Shaping a minibinder against a bacterial NUDIX protein

A histidine sat on a helix of the target, a bacterial NUDIX domain-containing protein, with a methionine one turn away and charged side chains all around. A 75-residue minibinder was modeled against this site. All the structures and binding effects here came from computation, and none was measured.

Target sequence: MPHIHKLIDFVISVFIVHQDKVLLVHHKKYNKWLPIGGHIELDENPDQALMREIHEECGLKVKILADRPKIGHSGVVPLYTPSYMDIHQISKTHRHTAFVYFGVSKSDKAVLHEREHRELKWFTRRELSHKKYGLSKSIQFYCQKSLDVSKYSQKKTKW

Starting binder: SRLERRRARLERLARRLRRIFYRLVDQDEAAEEDGDPVLAAIIERRIKIIVAAMFAVKRQLERVDEEEAREAARQ

Here is the predicted structure of the unmutated complex.
């Protein structure tokens, strides 16, 4: 993805859960397993980027596990509260500030975005620590949290 | 230039398609909240069509990029 700002760009990342598994995609460019996500473009807000990246990268219908107050009025648009935020290095001179979301899907019929991704995989909790996938500590942490939170949320939500 | 005009037209179309996409997502959320699964399904099909159109325009912009690079290399 091209840089929008020289030093720090803003991105979204979403960990999507179906049953007891979380979706990651294997990026061709980075040769890594990563969550669904991408840049917040200059003409969109974080929720718009979130929904756009979900539809483009996996085609799933996803319920975001986040609070969003219904207090919108002229000039004010309420947004989902991300579950986490982080900042991580992309290159020696460029970093990403990430808004991290969790979501649930009723379907596991994800569609591979072949131009950017080599593979889609639904990871079990046990698979998250397998050395062959090379998941970073932060990705493992977010995946584990998404599985924990989705189980709790599903008891309160009729999905 | 010819390529500049084509790029401008494609970029305008891309922005229009994204606005339609955002509107459909908002409508889908509203239909779900209203408990109207028939309307939600219709909107979801429309979203798939718009996403496909967004990809098609992206591919056309990539072809313009490639042609511009070829012209720059000749000049």
């Amino acid at each position: 993805m091209p840089h929008i700002h020289k030093l720090i760009d803003f991105v979204i990342s979403v960990f999507i859960v179906h049953q007891d598994k979380v979706l990651l995609v294997h990026h061709k460019k980075y040769n890594k397993w990563l969550p669904i996500g991408g840049h917040i473009e200059l003409d969109e807000n974080p929720d718009q980027a979130l929904m756009r990246e979900i539809h483009e990268e996996c085609g799933l219908k996803v319920k975001i596990l986040a609070d969003r107050p219904k207090i919108g009025h002229s000039g004010v648009v309420p947004l989902y509260t991300p579950s986490y935020m982080d900042i991580h290095q992309i290159s020696k001179t460029h970093r990403h500030t990430a808004f991290v979301y969790f979501g649930v899907s009723k379907s596991d019929k994800a569609v591979l975005h072949e131009r950017e991704h080599r593979e889609l995989k639904w990871f079990t909790r046990r698979e998250l620590s397998h050395k062959k996938y090379g998941l970073s500590k932060s990705i493992q942490f977010y995946c584990q949290k998404s599985l924990d939170v989705s189980k709790y949320s599903q008891k309160k939500t009729k999905w | 230039s010819r390529l500049e005009r084509r790029r401008a037209r494609l970029e305008r179309l891309a922005r229009r398609l994204r606005r339609i996409f955002y509107r459909l997502v908002d409508q889908d959320e509203a239909a779900e909240e209203d408990g109207d699964p028939v309307l939600a399904a219709i909107i979801e099909r429309r979203i798939k069509i718009i996403v496909a159109a967004m990809f098609a325009v992206k591919r056309q912009l990539e072809r313009v990029d490639e042609e511009e690079a070829r012209e720059a290399a000749r000049q």

That histidine was His55. At the start, the binder's Phe21 lay against it and the target's Met51 and Arg52, while polar residues reached the target's loops at Asp43, Lys61 and Arg115. Each variant was built on the best design so far, and every change refers to the binder.

1. V25I, E32D and E62Q together were predicted to bind more strongly than the starting design. On the binder's first helix, Ile25 kept valine's contact with the target's Met51, and the shorter Asp32 kept the salt bridge to Lys61. On the second, Gln62 traded a salt bridge with the target's Arg115 for a hydrogen bond. None could be credited alone, and all three were carried forward.

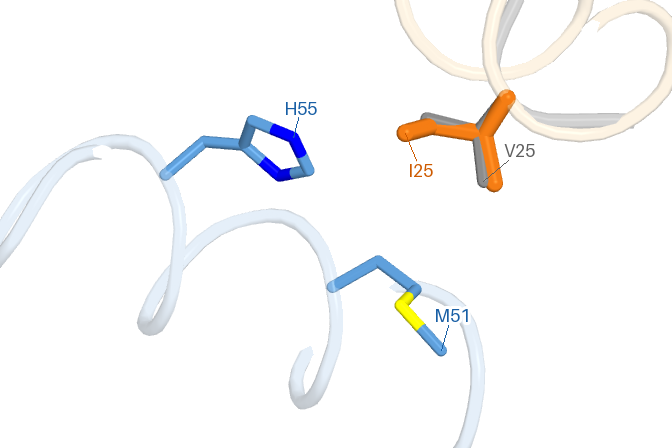
V25I beside the target's Met51 and His55, with the old side chain gray, the new one orange and target residues blue. Only one of the repeated predictions is pictured each time, with dashes for its possible hydrogen bonds; the text goes by what most predictions agree on, which may be fewer bonds.

2. What Y22T, D32Q and E44K did to predicted binding was reduce it sharply. No reliable pose emerged. The binder's Tyr22 had hydrogen-bonded to the target's Glu44 and rested on Gln48, while its Asp32 and its own Glu44 had paired with the target's Lys61. Replacing those acids with an amide and a positive charge may have contributed.

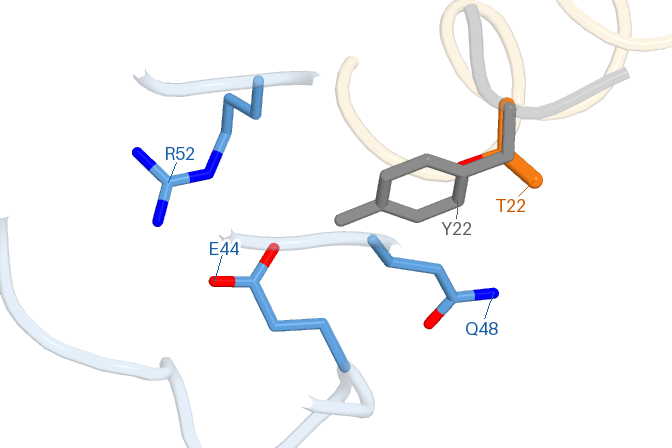
Y22T with the target's Glu44, Gln48 and Arg52.

3. When F21R, I25Y and E29N were modeled, the complex was greatly destabilized. The binder could not be placed with confidence. Its Phe21 and Ile25 had covered the target's Met51, and Glu29 had paired with Arg68. An arginine near the target's Arg52 could have been repelled, though the three effects were inseparable.

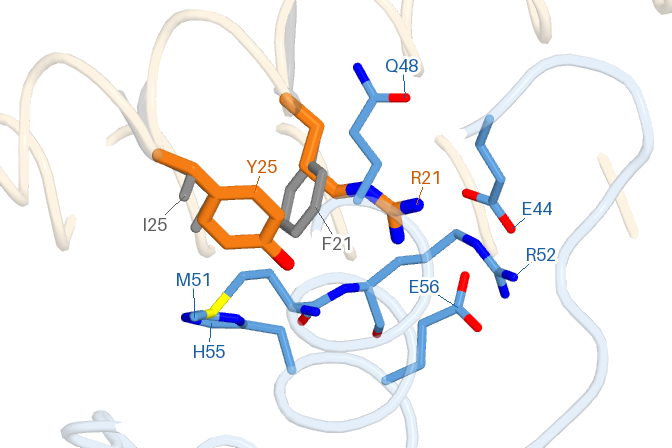
F21R and I25Y, laid onto the earlier design's pose, with the target's Glu44, Gln48, Met51, Arg52, His55 and Glu56.

4. The predicted affinity of the F21D variant came out far behind the best design so far. Aspartate hydrogen-bonded to the target's His55 but gave up the ring's packing against Met51, Arg52 and His55. Even with new contacts from the binder's Tyr22 and Ile25, a small acid apparently could not replace that broad nonpolar surface.

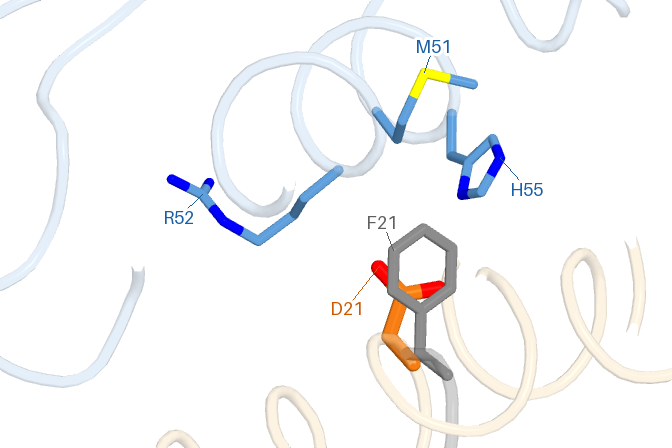
F21D with the target's Met51, Arg52 and His55.

5. For F21L, I25Y and I47L, the computed verdict was strongly unfavorable. Of phenylalanine's three partners on the target, Leu21 kept only Arg52, and Leu47 merely grazed His55, where isoleucine had packed. Tyr25 lay against the target's Met51 and His55 and hydrogen-bonded to His55 and the Met51 backbone, which seemingly did not make up for the looser fit nearby.

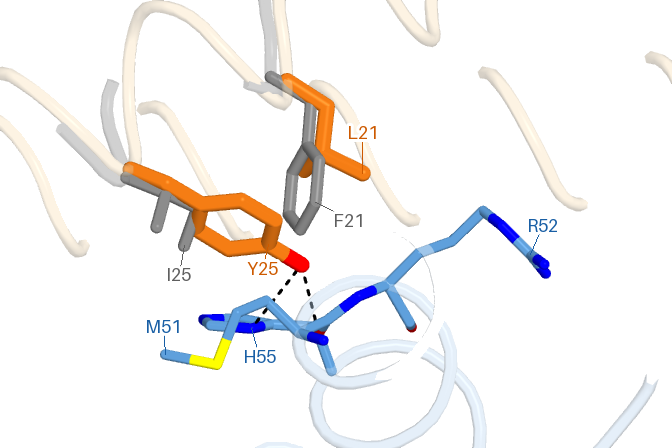
I25Y and F21L with the target's Met51, Arg52 and His55.

6. Bearing A40F, the binder was predicted to hold the target much less strongly. The new ring, on the second helix, packed against the target's Lys61, which alanine had only brushed. Contacts appeared with the target's Asp43 and Glu116, but the binder's Ile25, Glu44 and Met54 lost packing against Met51, Lys61 and Arg52, respectively. The extra bulk may have shifted the whole binder.

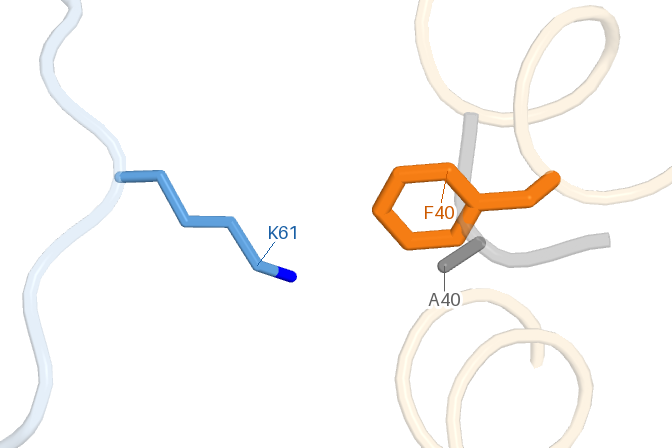
A40F beside the target's Lys61.

7. Against the best design so far, M54F was far weaker in the model. Methionine had lain along the target's Arg52, whereas phenylalanine met Glu56 instead. A flexible chain may have followed the arginine in a way that a rigid ring could not.

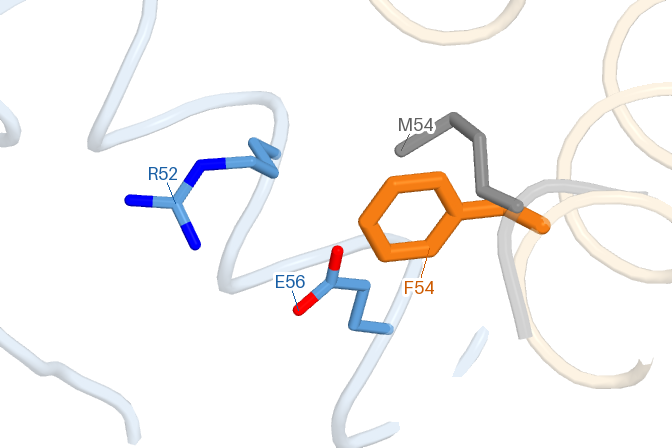
M54F with the target's Arg52 and Glu56.

8. The effect of F55L on predicted binding was to improve it. Leucine packed against the target's Glu56 and His113 just as phenylalanine had, so the contacts did not explain the gain. Perhaps the smaller nonpolar side chain fitted more easily. The change was kept.

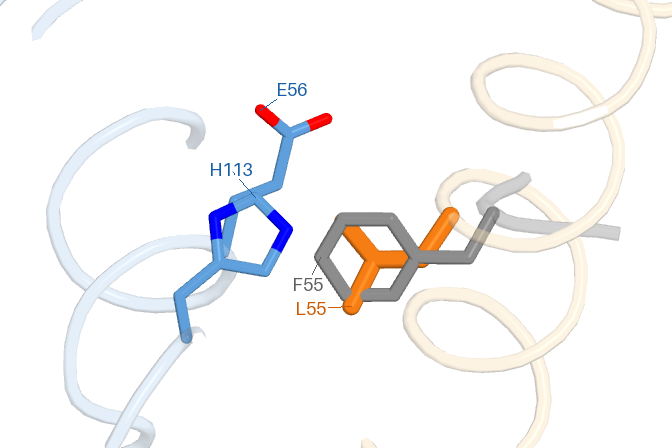
F55L with the target's Glu56 and His113.

9. Modeling R18Y, D32W and R59Y left the complex much less stable. The three aromatic residues packed against the target's Arg52, Lys61 and Arg115, respectively, but the salt bridges from binder Arg18 to Asp43 and from Asp32 to Lys61 disappeared. Rings seemed poor substitutes for those charge pairs.

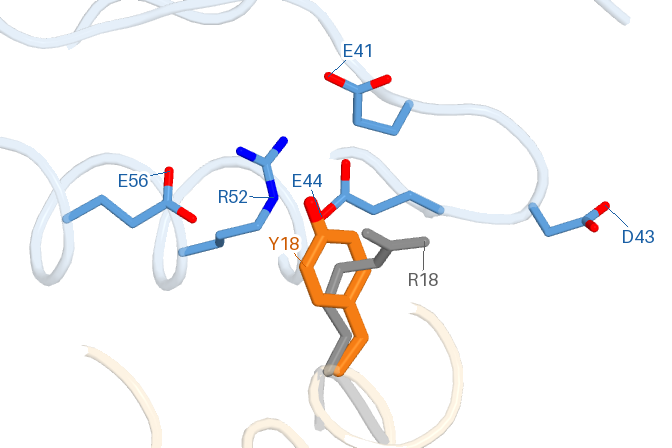
R18Y with the target's Glu41, Asp43, Glu44, Arg52 and Glu56.

10. With F21W, I47R and L55K, computed affinity fell far behind the best design so far. The model found no trustworthy arrangement. The original residues had packed around the target's His55, Glu56 and their neighbors, and a larger ring plus two positive charges plausibly disrupted that nonpolar face.

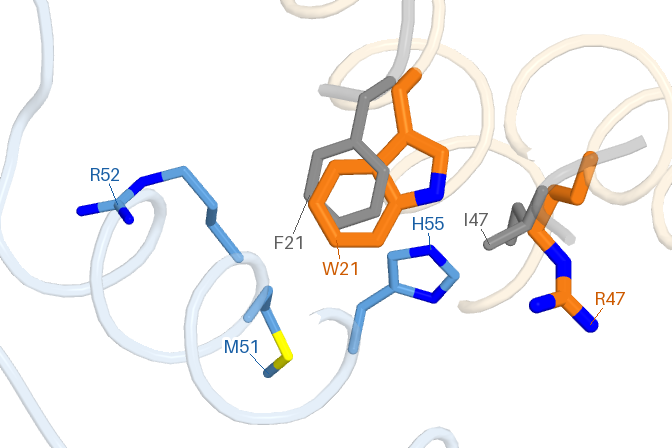
F21W and I47R with the target's Met51, Arg52 and His55.

11. The predicted verdict on Y22R, E29L and E44K was heavily unfavorable. The binder's position became uncertain. The changes removed the tyrosine that met the target's Glu44 and Gln48, along with acids paired to Arg68 and Lys61. Like variant 2, this one combined E44K with the loss of Tyr22, so neither could be blamed alone.

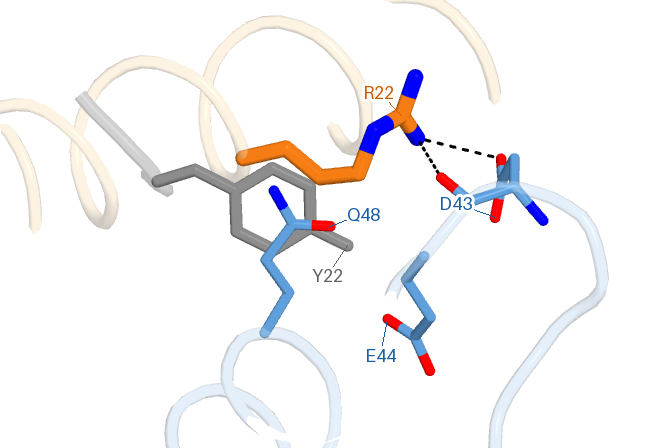
Y22R with the target's Asp43, Glu44 and Gln48.

12. Carrying R59D, the binder was expected to bind with about the same strength. Aspartate kept arginine's packing against the target's Arg115 and added a salt bridge. However, the binder's Arg63 now sat close to Arg115, and that repulsion may have canceled the benefit. The change was not adopted here.

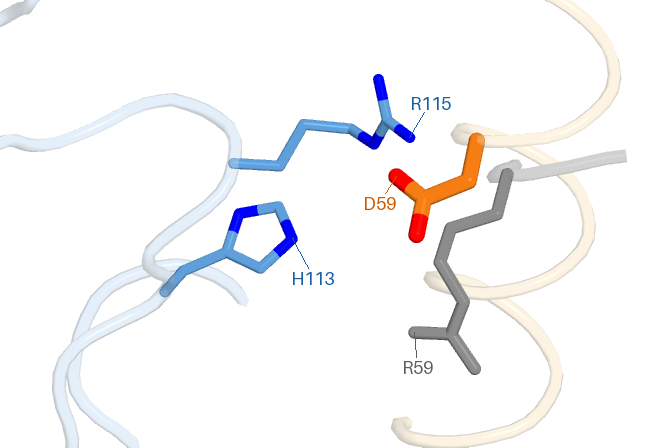
R59D with the target's His113 and Arg115.

13. R18Y alone, compared with the best design so far, was weaker in the prediction. Tyrosine still packed against the target's Arg52 but lost the salt bridge to Asp43, suggesting that the charge mattered. The drop was smaller than in variant 9, so the other changes there probably added to the damage.

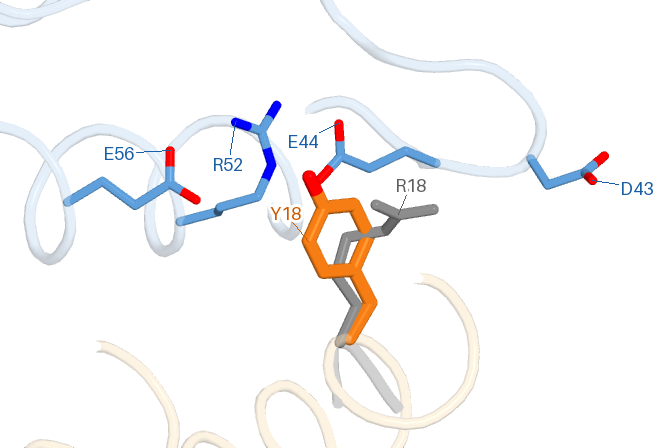
R18Y with the target's Asp43, Glu44, Arg52 and Glu56.

14. What I49V, R59D and R63D did to modeled binding was strengthen it. Asp59 hydrogen-bonded to the target's His113 and made a backbone hydrogen bond with Arg115. The binder's Asp63, whose predecessor had no lasting contact, formed a salt bridge to Arg115, as did Glu66, while Gln62 gained a hydrogen bond to the target's Glu116. Since R59D alone had been neutral, reversing the neighboring charge probably helped. Position 49 made no consistent contact before or after, but a contribution could not be excluded. All three were carried forward.

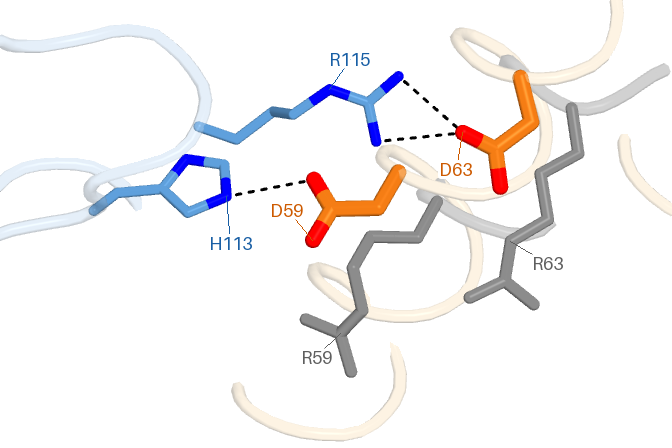
R59D and R63D with the target's His113 and Arg115.

15. Once R15H, D32S and L55A were modeled, the complex was severely destabilized. His15 kept arginine's packing on the target's Asp43 and added a hydrogen bond, but Ser32 lost the Lys61 salt bridge and Ala55 no longer held Glu56 or His113. The binder's Met54 and Asp59 lost contacts too. The two shortened side chains were the likelier cause.

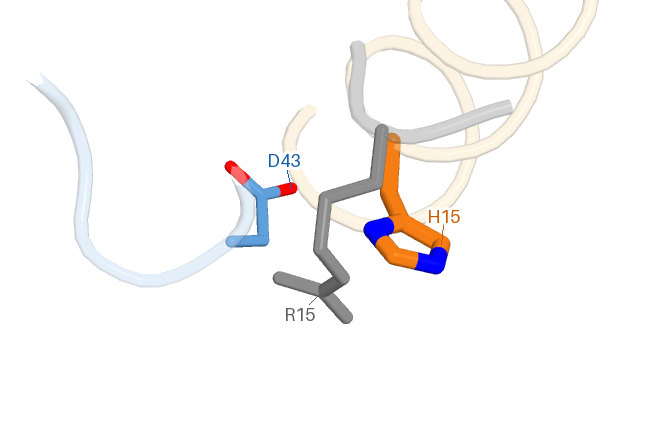
R15H beside the target's Asp43.

16. The predicted affinity of the I47S, V51K and Q62E variant came out far behind. Ser47 lost isoleucine's contact with the target's His55, while Lys51 kept valine's packing there and added a backbone hydrogen bond. Glu62 formed a salt bridge with the target's Arg115 and a hydrogen bond to His113, but now faced Glu116 with a like charge. The binder's Glu44 also let go of Lys61. Lost packing and repulsion may have outweighed the new bonds.

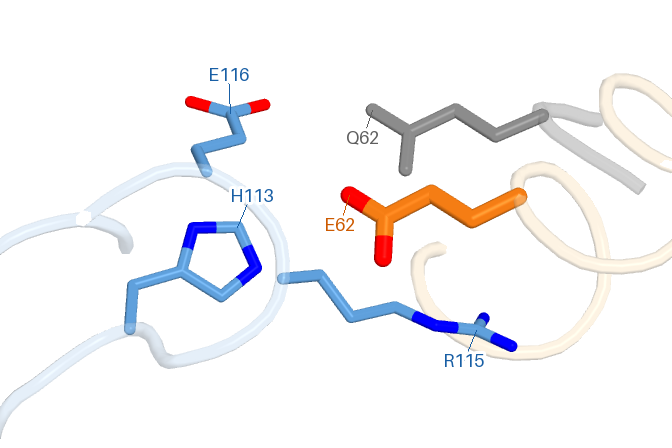
Q62E with the target's His113, Arg115 and Glu116.

The best design overall was variant 14, carrying V25I, E32D, I49V, F55L, R59D, E62Q and R63D. It had a confidently modeled interface and was predicted to bind far better than the start.

Final binder: SRLERRRARLERLARRLRRIFYRLIDQDEAADEDGDPVLAAIIERRIKVIVAAMLAVKDQLQDVDEEEAREAARQ

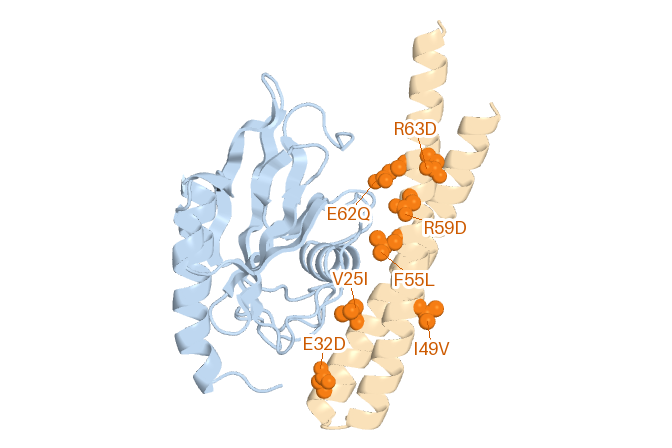
The whole final complex, with the target pale blue, the binder pale orange and side chains that differ from the start as orange spheres.

The predictions favored a nonpolar center ringed by matched charges. The target's Met51, Arg52 and His55 were best covered by the binder's Phe21, Ile25, Ile47, Val51 and flexible Met54, with Leu55 against the target's Glu56 and His113. Around them, the models favored binder Arg18 for Asp43, Tyr22 for Glu44 and Gln48, acids at 28, 32 and 44 for Lys61, and Glu29 for Arg68. The target's Arg115 suited acids at binder positions 59, 63 and 66, with neutral Gln62 beside the target's Glu116. Many of these preferences rested on grouped changes or on contacts alone. The clearest things to avoid, each tested singly, were an acid in place of Phe21, phenylalanine at 40 or 54, and tyrosine in place of Arg18.